Reshaping a minibinder for a helix-turn-helix protein

The starting design is an 86-residue minibinder that lays its fourth helix along a helix-turn-helix protein from Chromatiaceae. All structures and outcomes here are computed predictions, and none has been tested by experiment.

The target sequence is: MEPEFASLTRRIGSRLRAERQRRGWSLSDLSARTADQLSKSRISNYEQGIRRMGLEAAHQIAAALETVSPAWLLMLEEYNPLTDDELRLIQGFRAMNEARQRQLLDMVEIPEQQDTSSEPVTTT

The starting binder is: SKEFDKLMAQLKKDFEAFIEEAKKKGGIVTMKQFKDFMKPHAKKFGVDEFVDSFTGDDEEFDLKDVREMFKGMLDYITEYEEARNQ

In silico complex, binder last:
């Protein structure tokens, strides 16, 4: 029977691998995105569940992934914040210039619901 | 235990032979080659299904990387044995 710590470590590793693979990154690509602070083999060891991911590595990897927190990566949060379509949308949005970003936002704008209200006006 | 220590010593010795063989072949080891090396040893520790779960058989590693992977396996086996013997 596999110990509980090994099961959690493998699940964290699976989470990391999925995030790397859906971005289309090799192990070397992710290593480079950590400014080579984590080697290809170290990342492989995390993904395979061979090595526990510590807090420092979780921060380095989350920073490289850009859309997940270290807490989520370490299974301290239940939900992946993004679907594949949402990840694609965010990556595309971030690659656009400001004018294109505005254009996209206008396409998805939801009308703001407002109640009539009176607010104090700063006197001049 | 004495049996665990004996198996660990043999694993470490065999790993050094594996590394020397890999040096002769250009110093690159695939995940499949690493798994093939580890599997018979892992079976003696009861962790062969874990080794079987490794993906990316065609991924290539230099010898520095392979030593890091091996160290990770030694740590895993030790922790697995400690958890079973509590």
């Amino acid at each position: 029977m596999e110990p509980e710590f090994a099961s959690l470590t493998r699940r964290i590793g699976s989470r990391l691998r999925a995030e790397r693979q859906r971005r289309g990154w090799s192990l070397s690509d992710l290593s480079a995105r950590t400014a080579d602070q984590l080697s290809k083999s170290r990342i492989s060891n995390y993904e395979q569940g061979i090595r526990r991911m510590g807090l420092e590595a979780a921060h380095q990897i989350a920073a490289a992934l850009e859309t997940v927190s270290p807490a989520w990566l370490l299974m301290l949060e239940e939900y992946n914040p993004l679907t594949d379509d949402e990840l694609r949308l965010i990556q595309g949005f971030r690659a656009m210039n400001e004018a294109r970003q505005r254009q996209l936002l206008d396409m998805v704008e939801i009308p703001e619901q407002q109640d009539t209200s009176s607010e104090p006006v700063t006197t001049t | 235990s004495k049996e665990f220590d004996k198996l660990m010593a043999q694993l470490k010795k065999d790993f050094e032979a594996f590394i020397e063989e890999a040096k002769k072949k250009g110093g690159i080891v695939t995940m499949k080659q690493f798994k093939d090396f580890m599997k018979p040893h892992a079976k003696k520790f009861g962790v062969d299904e874990f080794v079987d779960s490794f993906t990316g058989d065609d991924e290539e590693f230099d010898l520095k990387d392979v030593r890091e992977m091996f160290k990770g396996m030694l740590d895993y086996i030790t922790e697995y044995e400690e958890a079973r013997n509590q």

Early in that helix, the binder's D65 and E68 hydrogen-bond to the target's S41, while farther along Y76, E79, Y80 and A83 cover the target's N-terminal region. The binder's F50 and F54 rest against the target's Q48 and I50, and a short binder strand carrying E60 and F61 meets the target's K40. Each variant makes substitutions in the binder and is compared with the incumbent, the best design so far.

With F54→Y, D65→E and E68→M, the predicted grip on the target is far looser than before. The variant has no reliable pose. Methionine cannot replace E68's salt bridge to the target's R42, and a longer acid at 65 may fit the target's S41 less well, but the three effects cannot be separated.

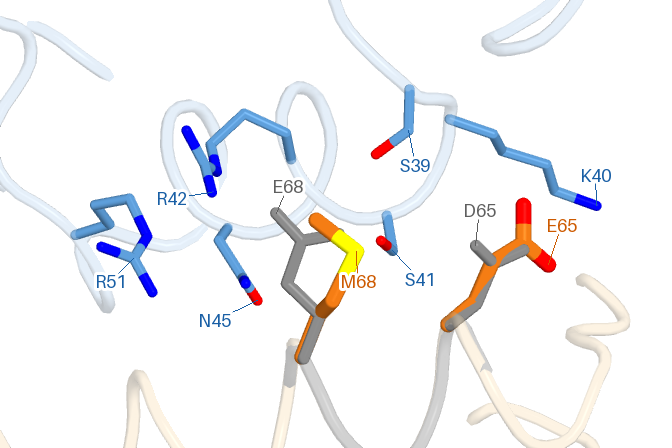
E68→M and D65→E overlaid on the earlier pose near the target's S39, S41 and R42, with old side chains gray, new ones orange and target residues blue. Throughout, dashed lines are the polar contacts of just the one model drawn; some don't hold up in repeat predictions, and the text doesn't count them.

With D65→N alone, the binder appears to match the incumbent in the model. Asparagine keeps aspartate's hydrogen bond and packing against the target's S41, suggesting that this contact does not need a charge. The starting design stays.

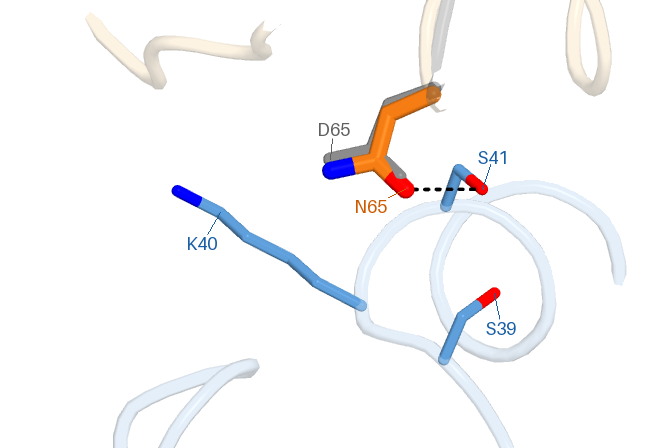
D65→N beside the target's S39, K40 and S41.

With E59→R and K71→R in place, the binder is predicted to underperform the incumbent badly. No dependable pose emerges. The binder's loop residue E59 lay against the target's L27, and K71 only grazed the target's R51. Arginine at 59 brings positive charge toward an already basic surface, a plausible source of trouble.

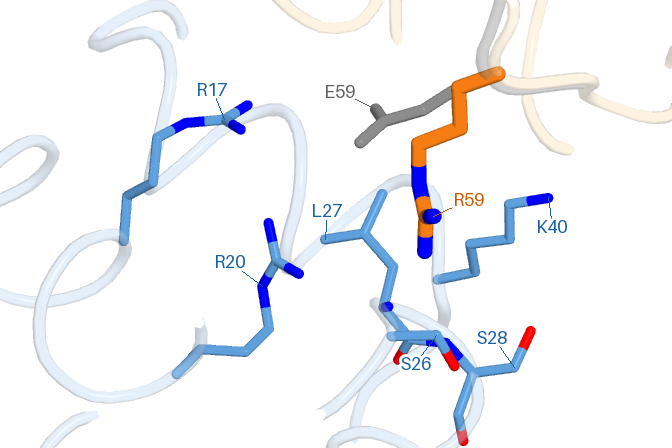
E59→R overlaid on the earlier pose near the target's R17, R20, L27 and K40.

The variant with E59→W, K71→W and E79→A has a much looser modelled grip. Its placement is uncertain. It adds two bulky rings and removes the acid that paired with the target's R52, so either crowding or lost attraction could contribute.

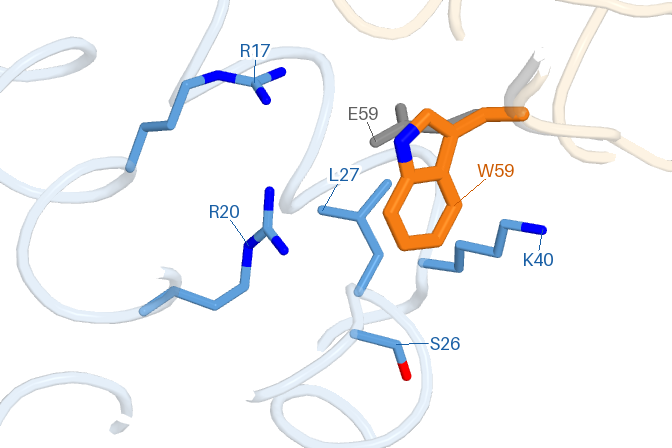
E59→W overlaid on the earlier pose near the target's R17, L27 and K40.

With T55→I and F61→N, the binder is expected to bind far more weakly than the incumbent. Its pose is unresolved. T55 held the target's Q48 through a backbone hydrogen bond, which isoleucine could in principle keep. F61 lay across the target's K40, S41 and S44, and a small polar asparagine would struggle to cover that surface.

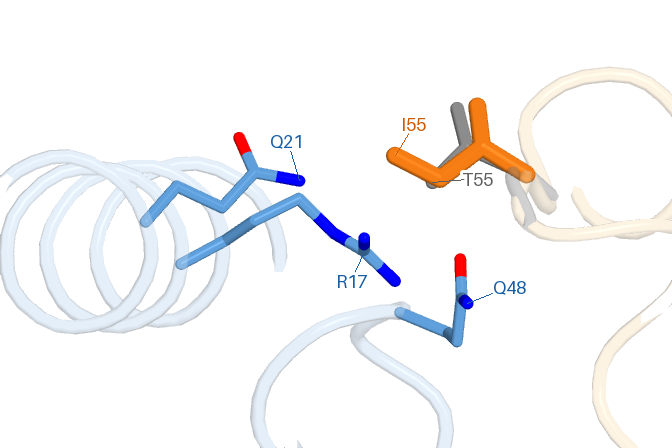
T55→I overlaid on the earlier pose near the target's R17, Q21 and Q48.

With E59→R, F61→Y and E68→K, the binder falls far short of the incumbent in the prediction. There is no trustworthy pose to inspect. Tyrosine preserves the ring at 61, but two acids become bases, one of them the former partner of the target's R42. Repulsion is a reasonable guess.

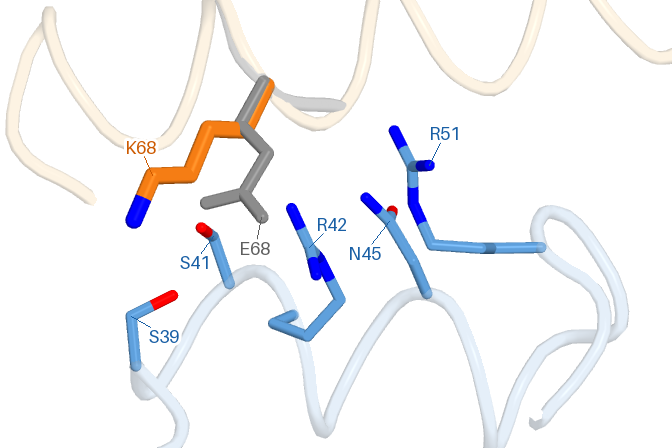
E68→K overlaid on the earlier pose near the target's S41, R42 and R51.

The computed grip with F54→M, E68→R and D75→Y is much looser than before. The binder finds no convincing position. It gives up a ring against the target's Q48 and I50, reverses the charge facing the target's R42, and loses an acid at the fringe of the target's R51. Any of these could matter.

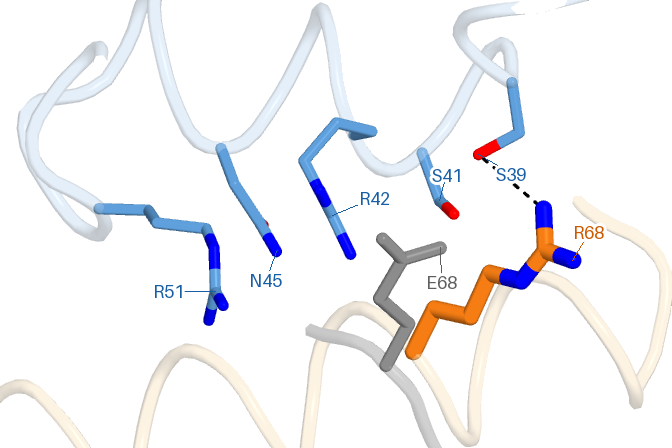
E68→R with the target's S41, R42 and R51.

With E59→K and A83→V, the binder appears far weaker than the incumbent in the model. Again the pose is unreliable. Valine adds bulk where A83 met the target's P3. Every variant that replaces E59 has fared very poorly, which hints that this acid is useful, though it has never been changed alone.

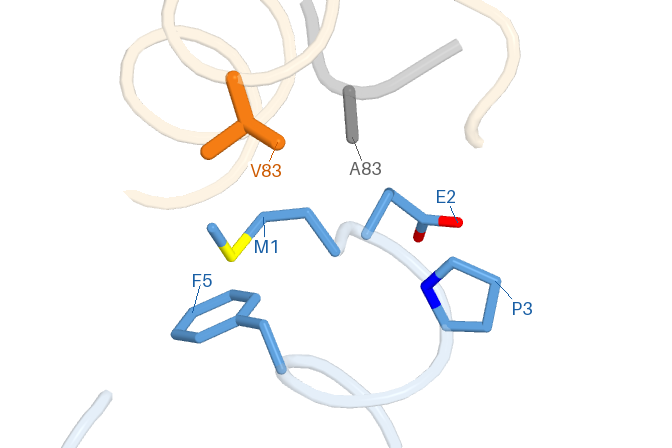
A83→V with the target's E2, P3 and F5.

With T55→V, E79→L and Y80→H, the binder is predicted to underperform the incumbent. Its placement remains in doubt. Leucine cannot form E79's salt bridge with the target's R52, histidine offers the target's P3 a smaller ring, and valine removes the hydroxyl at 55. Their separate costs are unknown.

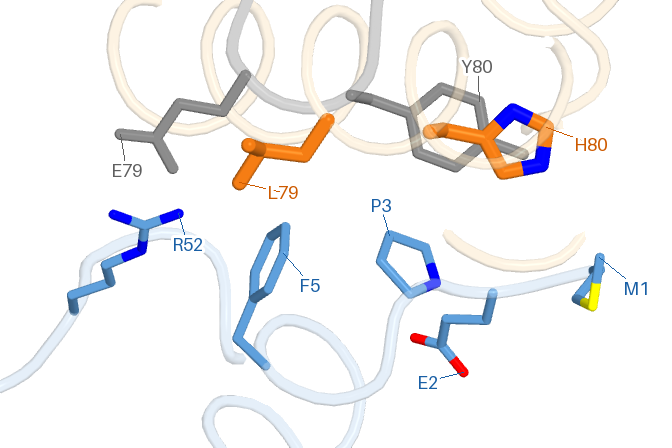
E79→L and Y80→H with the target's P3, F5 and R52.

The variant with E60→K and D65→N has a looser predicted grip. The backbone hydrogen bond from position 60 to the target's K40 disappears, and N65 touches the target's S41 without hydrogen-bonding to it. The binder's F61 also leaves the target's K40 and S44, and E68 loses its bond to S41. A new bond from the binder's Y76 to the target's E2 apparently cannot compensate. Since D65→N was neutral alone, suspicion falls on the lysine or the pairing.

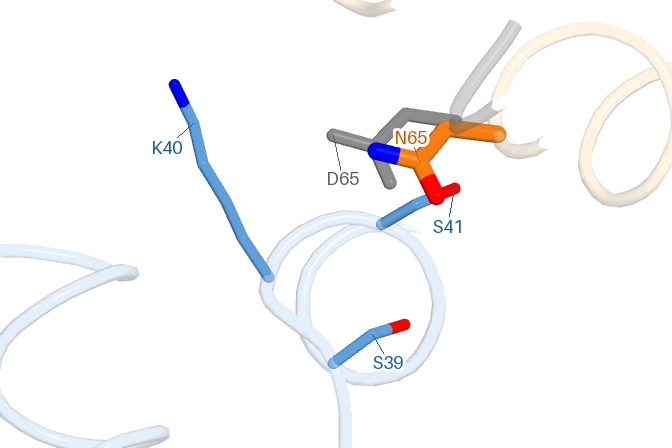
D65→N near the target's S39, K40 and S41.

With F50→L, F54→W and E60→K, the binder is expected to outbind the incumbent. L50 retains contact with the target's R10 and G49 but gives up Q48 and I50. W54 still covers those two and adds a hydrogen bond to the backbone of Q48, something phenylalanine's ring cannot offer. K60 keeps the backbone bond to the target's K40 this time, so lysine is tolerable there in this setting.

Elsewhere, the binder's Y76 and Y80 gain contact with the target's F5, although the binder's E49 comes close to the like-charged target residue E2. The tryptophan is an appealing explanation for the gain, but it is not tested alone. All three substitutions carry forward in the new incumbent.

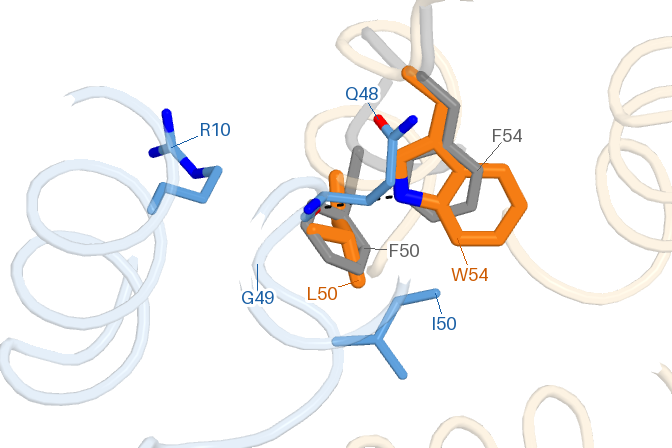
F50→L and F54→W with the target's R10, Q48, G49 and I50.

With Y80→H alone, the binder matches the incumbent in the prediction. Tyrosine covered the target's E2, P3, F5 and A6, whereas histidine only brushes its M1. Meanwhile the binder's E59 trades the target's L27 and K40 for salt bridges with R17 and R20. That may offset the loss, or the tyrosine may contribute less than it seems to. Y80 stays.

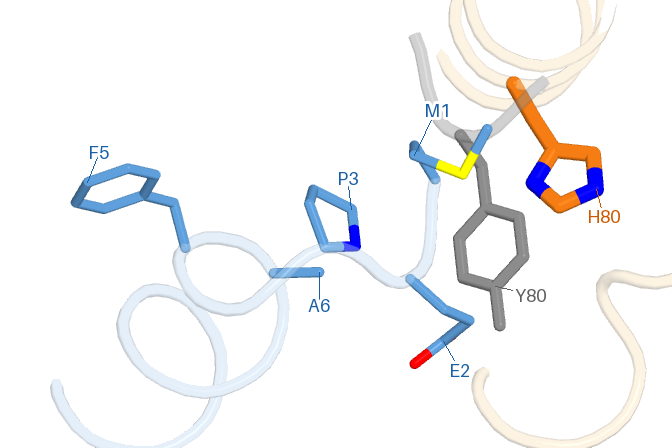
Y80→H with the target's M1, E2, P3, F5 and A6.

The D75→E variant's modelled grip is no tighter or looser than before. Both acids form a salt bridge with the target's R51, whose flexible side chain can probably accommodate either length. The incumbent keeps D75.

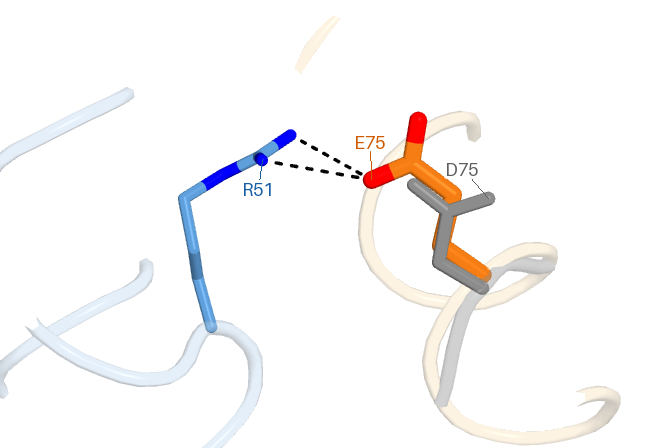
D75→E beside the target's R51.

With G72→D and E79→D, the binder is predicted to outbind the incumbent by a wide margin. Glycine, in the binder's fourth helix, made only glancing contact with the target's N45, I50 and R51. Aspartate packs against N45 and R51, hydrogen-bonding to the first and forming a salt bridge with the second, while the binder's D75 loses its own bridge to R51.

The shorter D79 preserves the contacts with the target's F5 and R52. This points to D72 as the likelier source of the gain, filling a gap with an acid suited to both neighbours, though the substitutions are not tested apart. Both enter the incumbent.

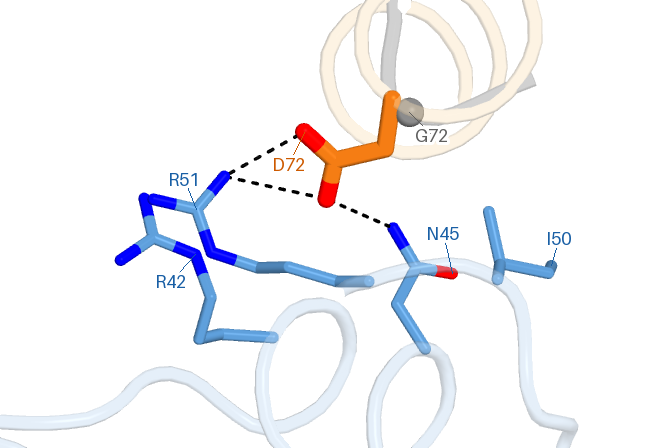
G72→D with the target's R42, N45, I50 and R51.

With I19→M, the binder performs about as well as the incumbent in the model. Neither side chain, in the binder's first helix, makes lasting contact with the target. The substitution is not kept.

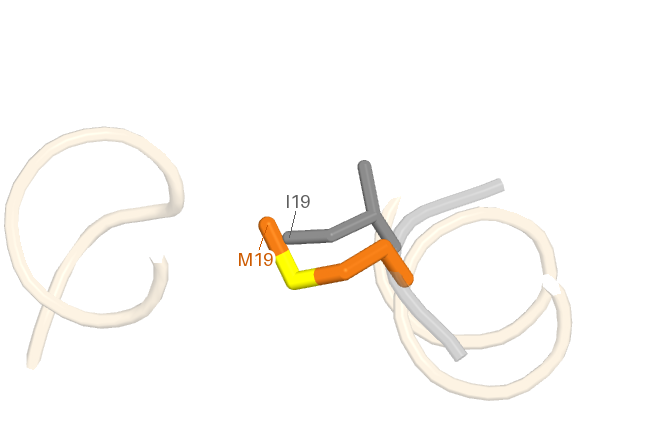
I19→M, with no target residue near enough to show.

The E68→P variant's predicted grip is essentially unchanged. That is surprising, because glutamate hydrogen-bonded to the target's S39 and S41 and paired with R42, while proline merely skims N45. The binder's D65 loses its bond to S41 too. These contacts seem dispensable in this incumbent, which cautions against blaming position 68 alone for earlier losses. E68 stays.

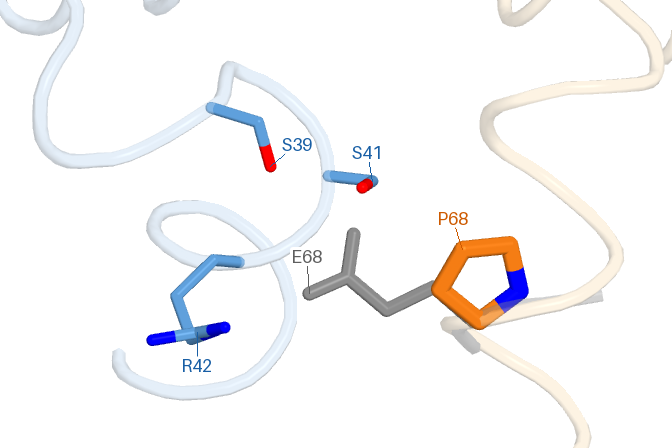
E68→P beside the target's S39, S41 and R42.

With F61→K, the binder is expected to bind less well than the incumbent. The ring's packing across the target's K40, S41 and S44 shrinks to a faint touch on S44. The binder's E59 leaves the target's L27 and K40 and hydrogen-bonds to S44, and its M69 gains contact with the target's I50. As a single substitution, this is good evidence that the site prefers a broad nonpolar ring to a flexible cation. F61 stays.

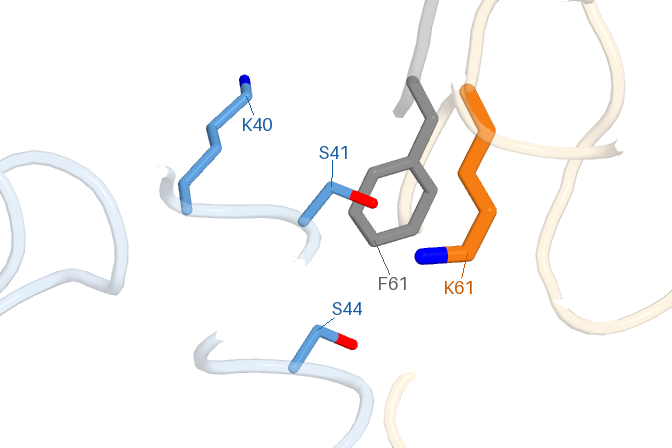
F61→K beside the target's K40, S41 and S44.

With I19→M, D48→E and E82→A, the binder is predicted to match the incumbent. None of these positions holds steady contact with the target before or after, which fits the neutral result. None of the substitutions is retained.

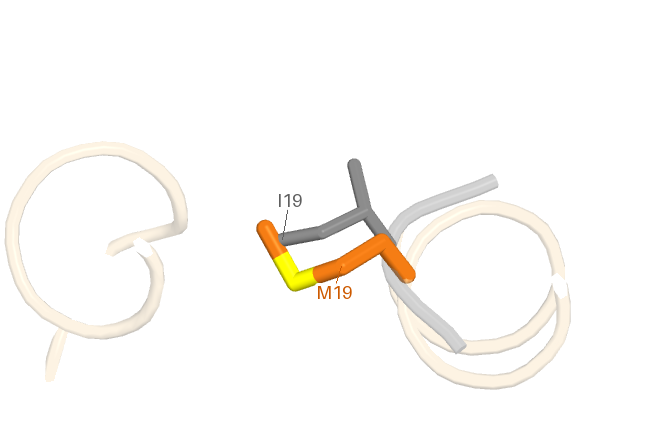
I19→M in the three-substitution variant, with no target residue close enough to draw.

The K71→P variant's computed grip is tighter than before. Neither residue consistently touches the target, so direct contacts do not explain it. The binder's F61 gains packing on the target's L27, and M69 gains a backbone hydrogen bond to the target's N45. In exchange, the binder's D65 loses its bond to S41 and E68 its salt bridge to R42. Proline may reshape the fourth helix enough to reseat these neighbours, and removing a positive charge may also help. This variant becomes the incumbent.

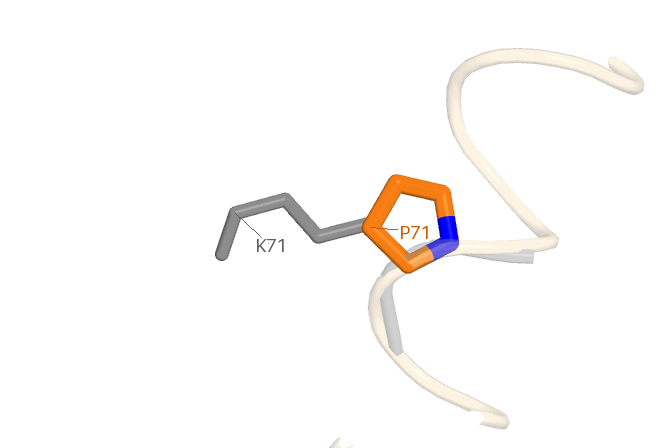
K71→P, with no target residue within drawing range.

That makes it the best design overall, carrying F50→L, F54→W, E60→K, K71→P, G72→D and E79→D. It has a confidently modelled interface and is predicted to bind far better than the start.

The final sequence is: SKEFDKLMAQLKKDFEAFIEEAKKKGGIVTMKQFKDFMKPHAKKFGVDELVDSWTGDDEKFDLKDVREMFPDMLDYITDYEEARNQ

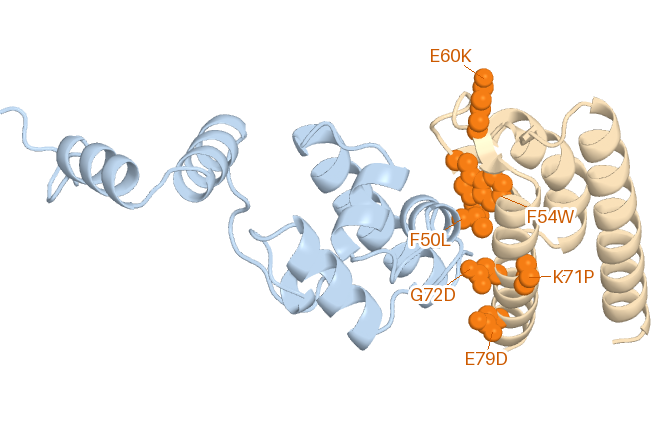
The whole final complex, with the target pale blue, the binder pale orange and side chains that differ from the start as orange spheres.

For this target, the predictions favor well-placed acids among nonpolar contacts. The strongest lead is aspartate at binder position 72, reaching the target's N45 and R51, accompanied by an acid at 79 for R52 and glutamate at 59 near K40. They favor phenylalanine at 61 against the target's L27, K40 and S44, and tryptophan at 54, tested with leucine at 50, over the target's Q48 and I50. The binder's M69, M73 and Y76 add packing but were never varied, and proline at 71 seems to help indirectly.

Positions 65, 68, 75 and 80 each tolerate the single substitution tried there. The predictions argue against lysine at 61 and, less firmly because the evidence comes from combined substitutions, against positive charge at 59 or 68 and nonpolar replacements for the acid at 79.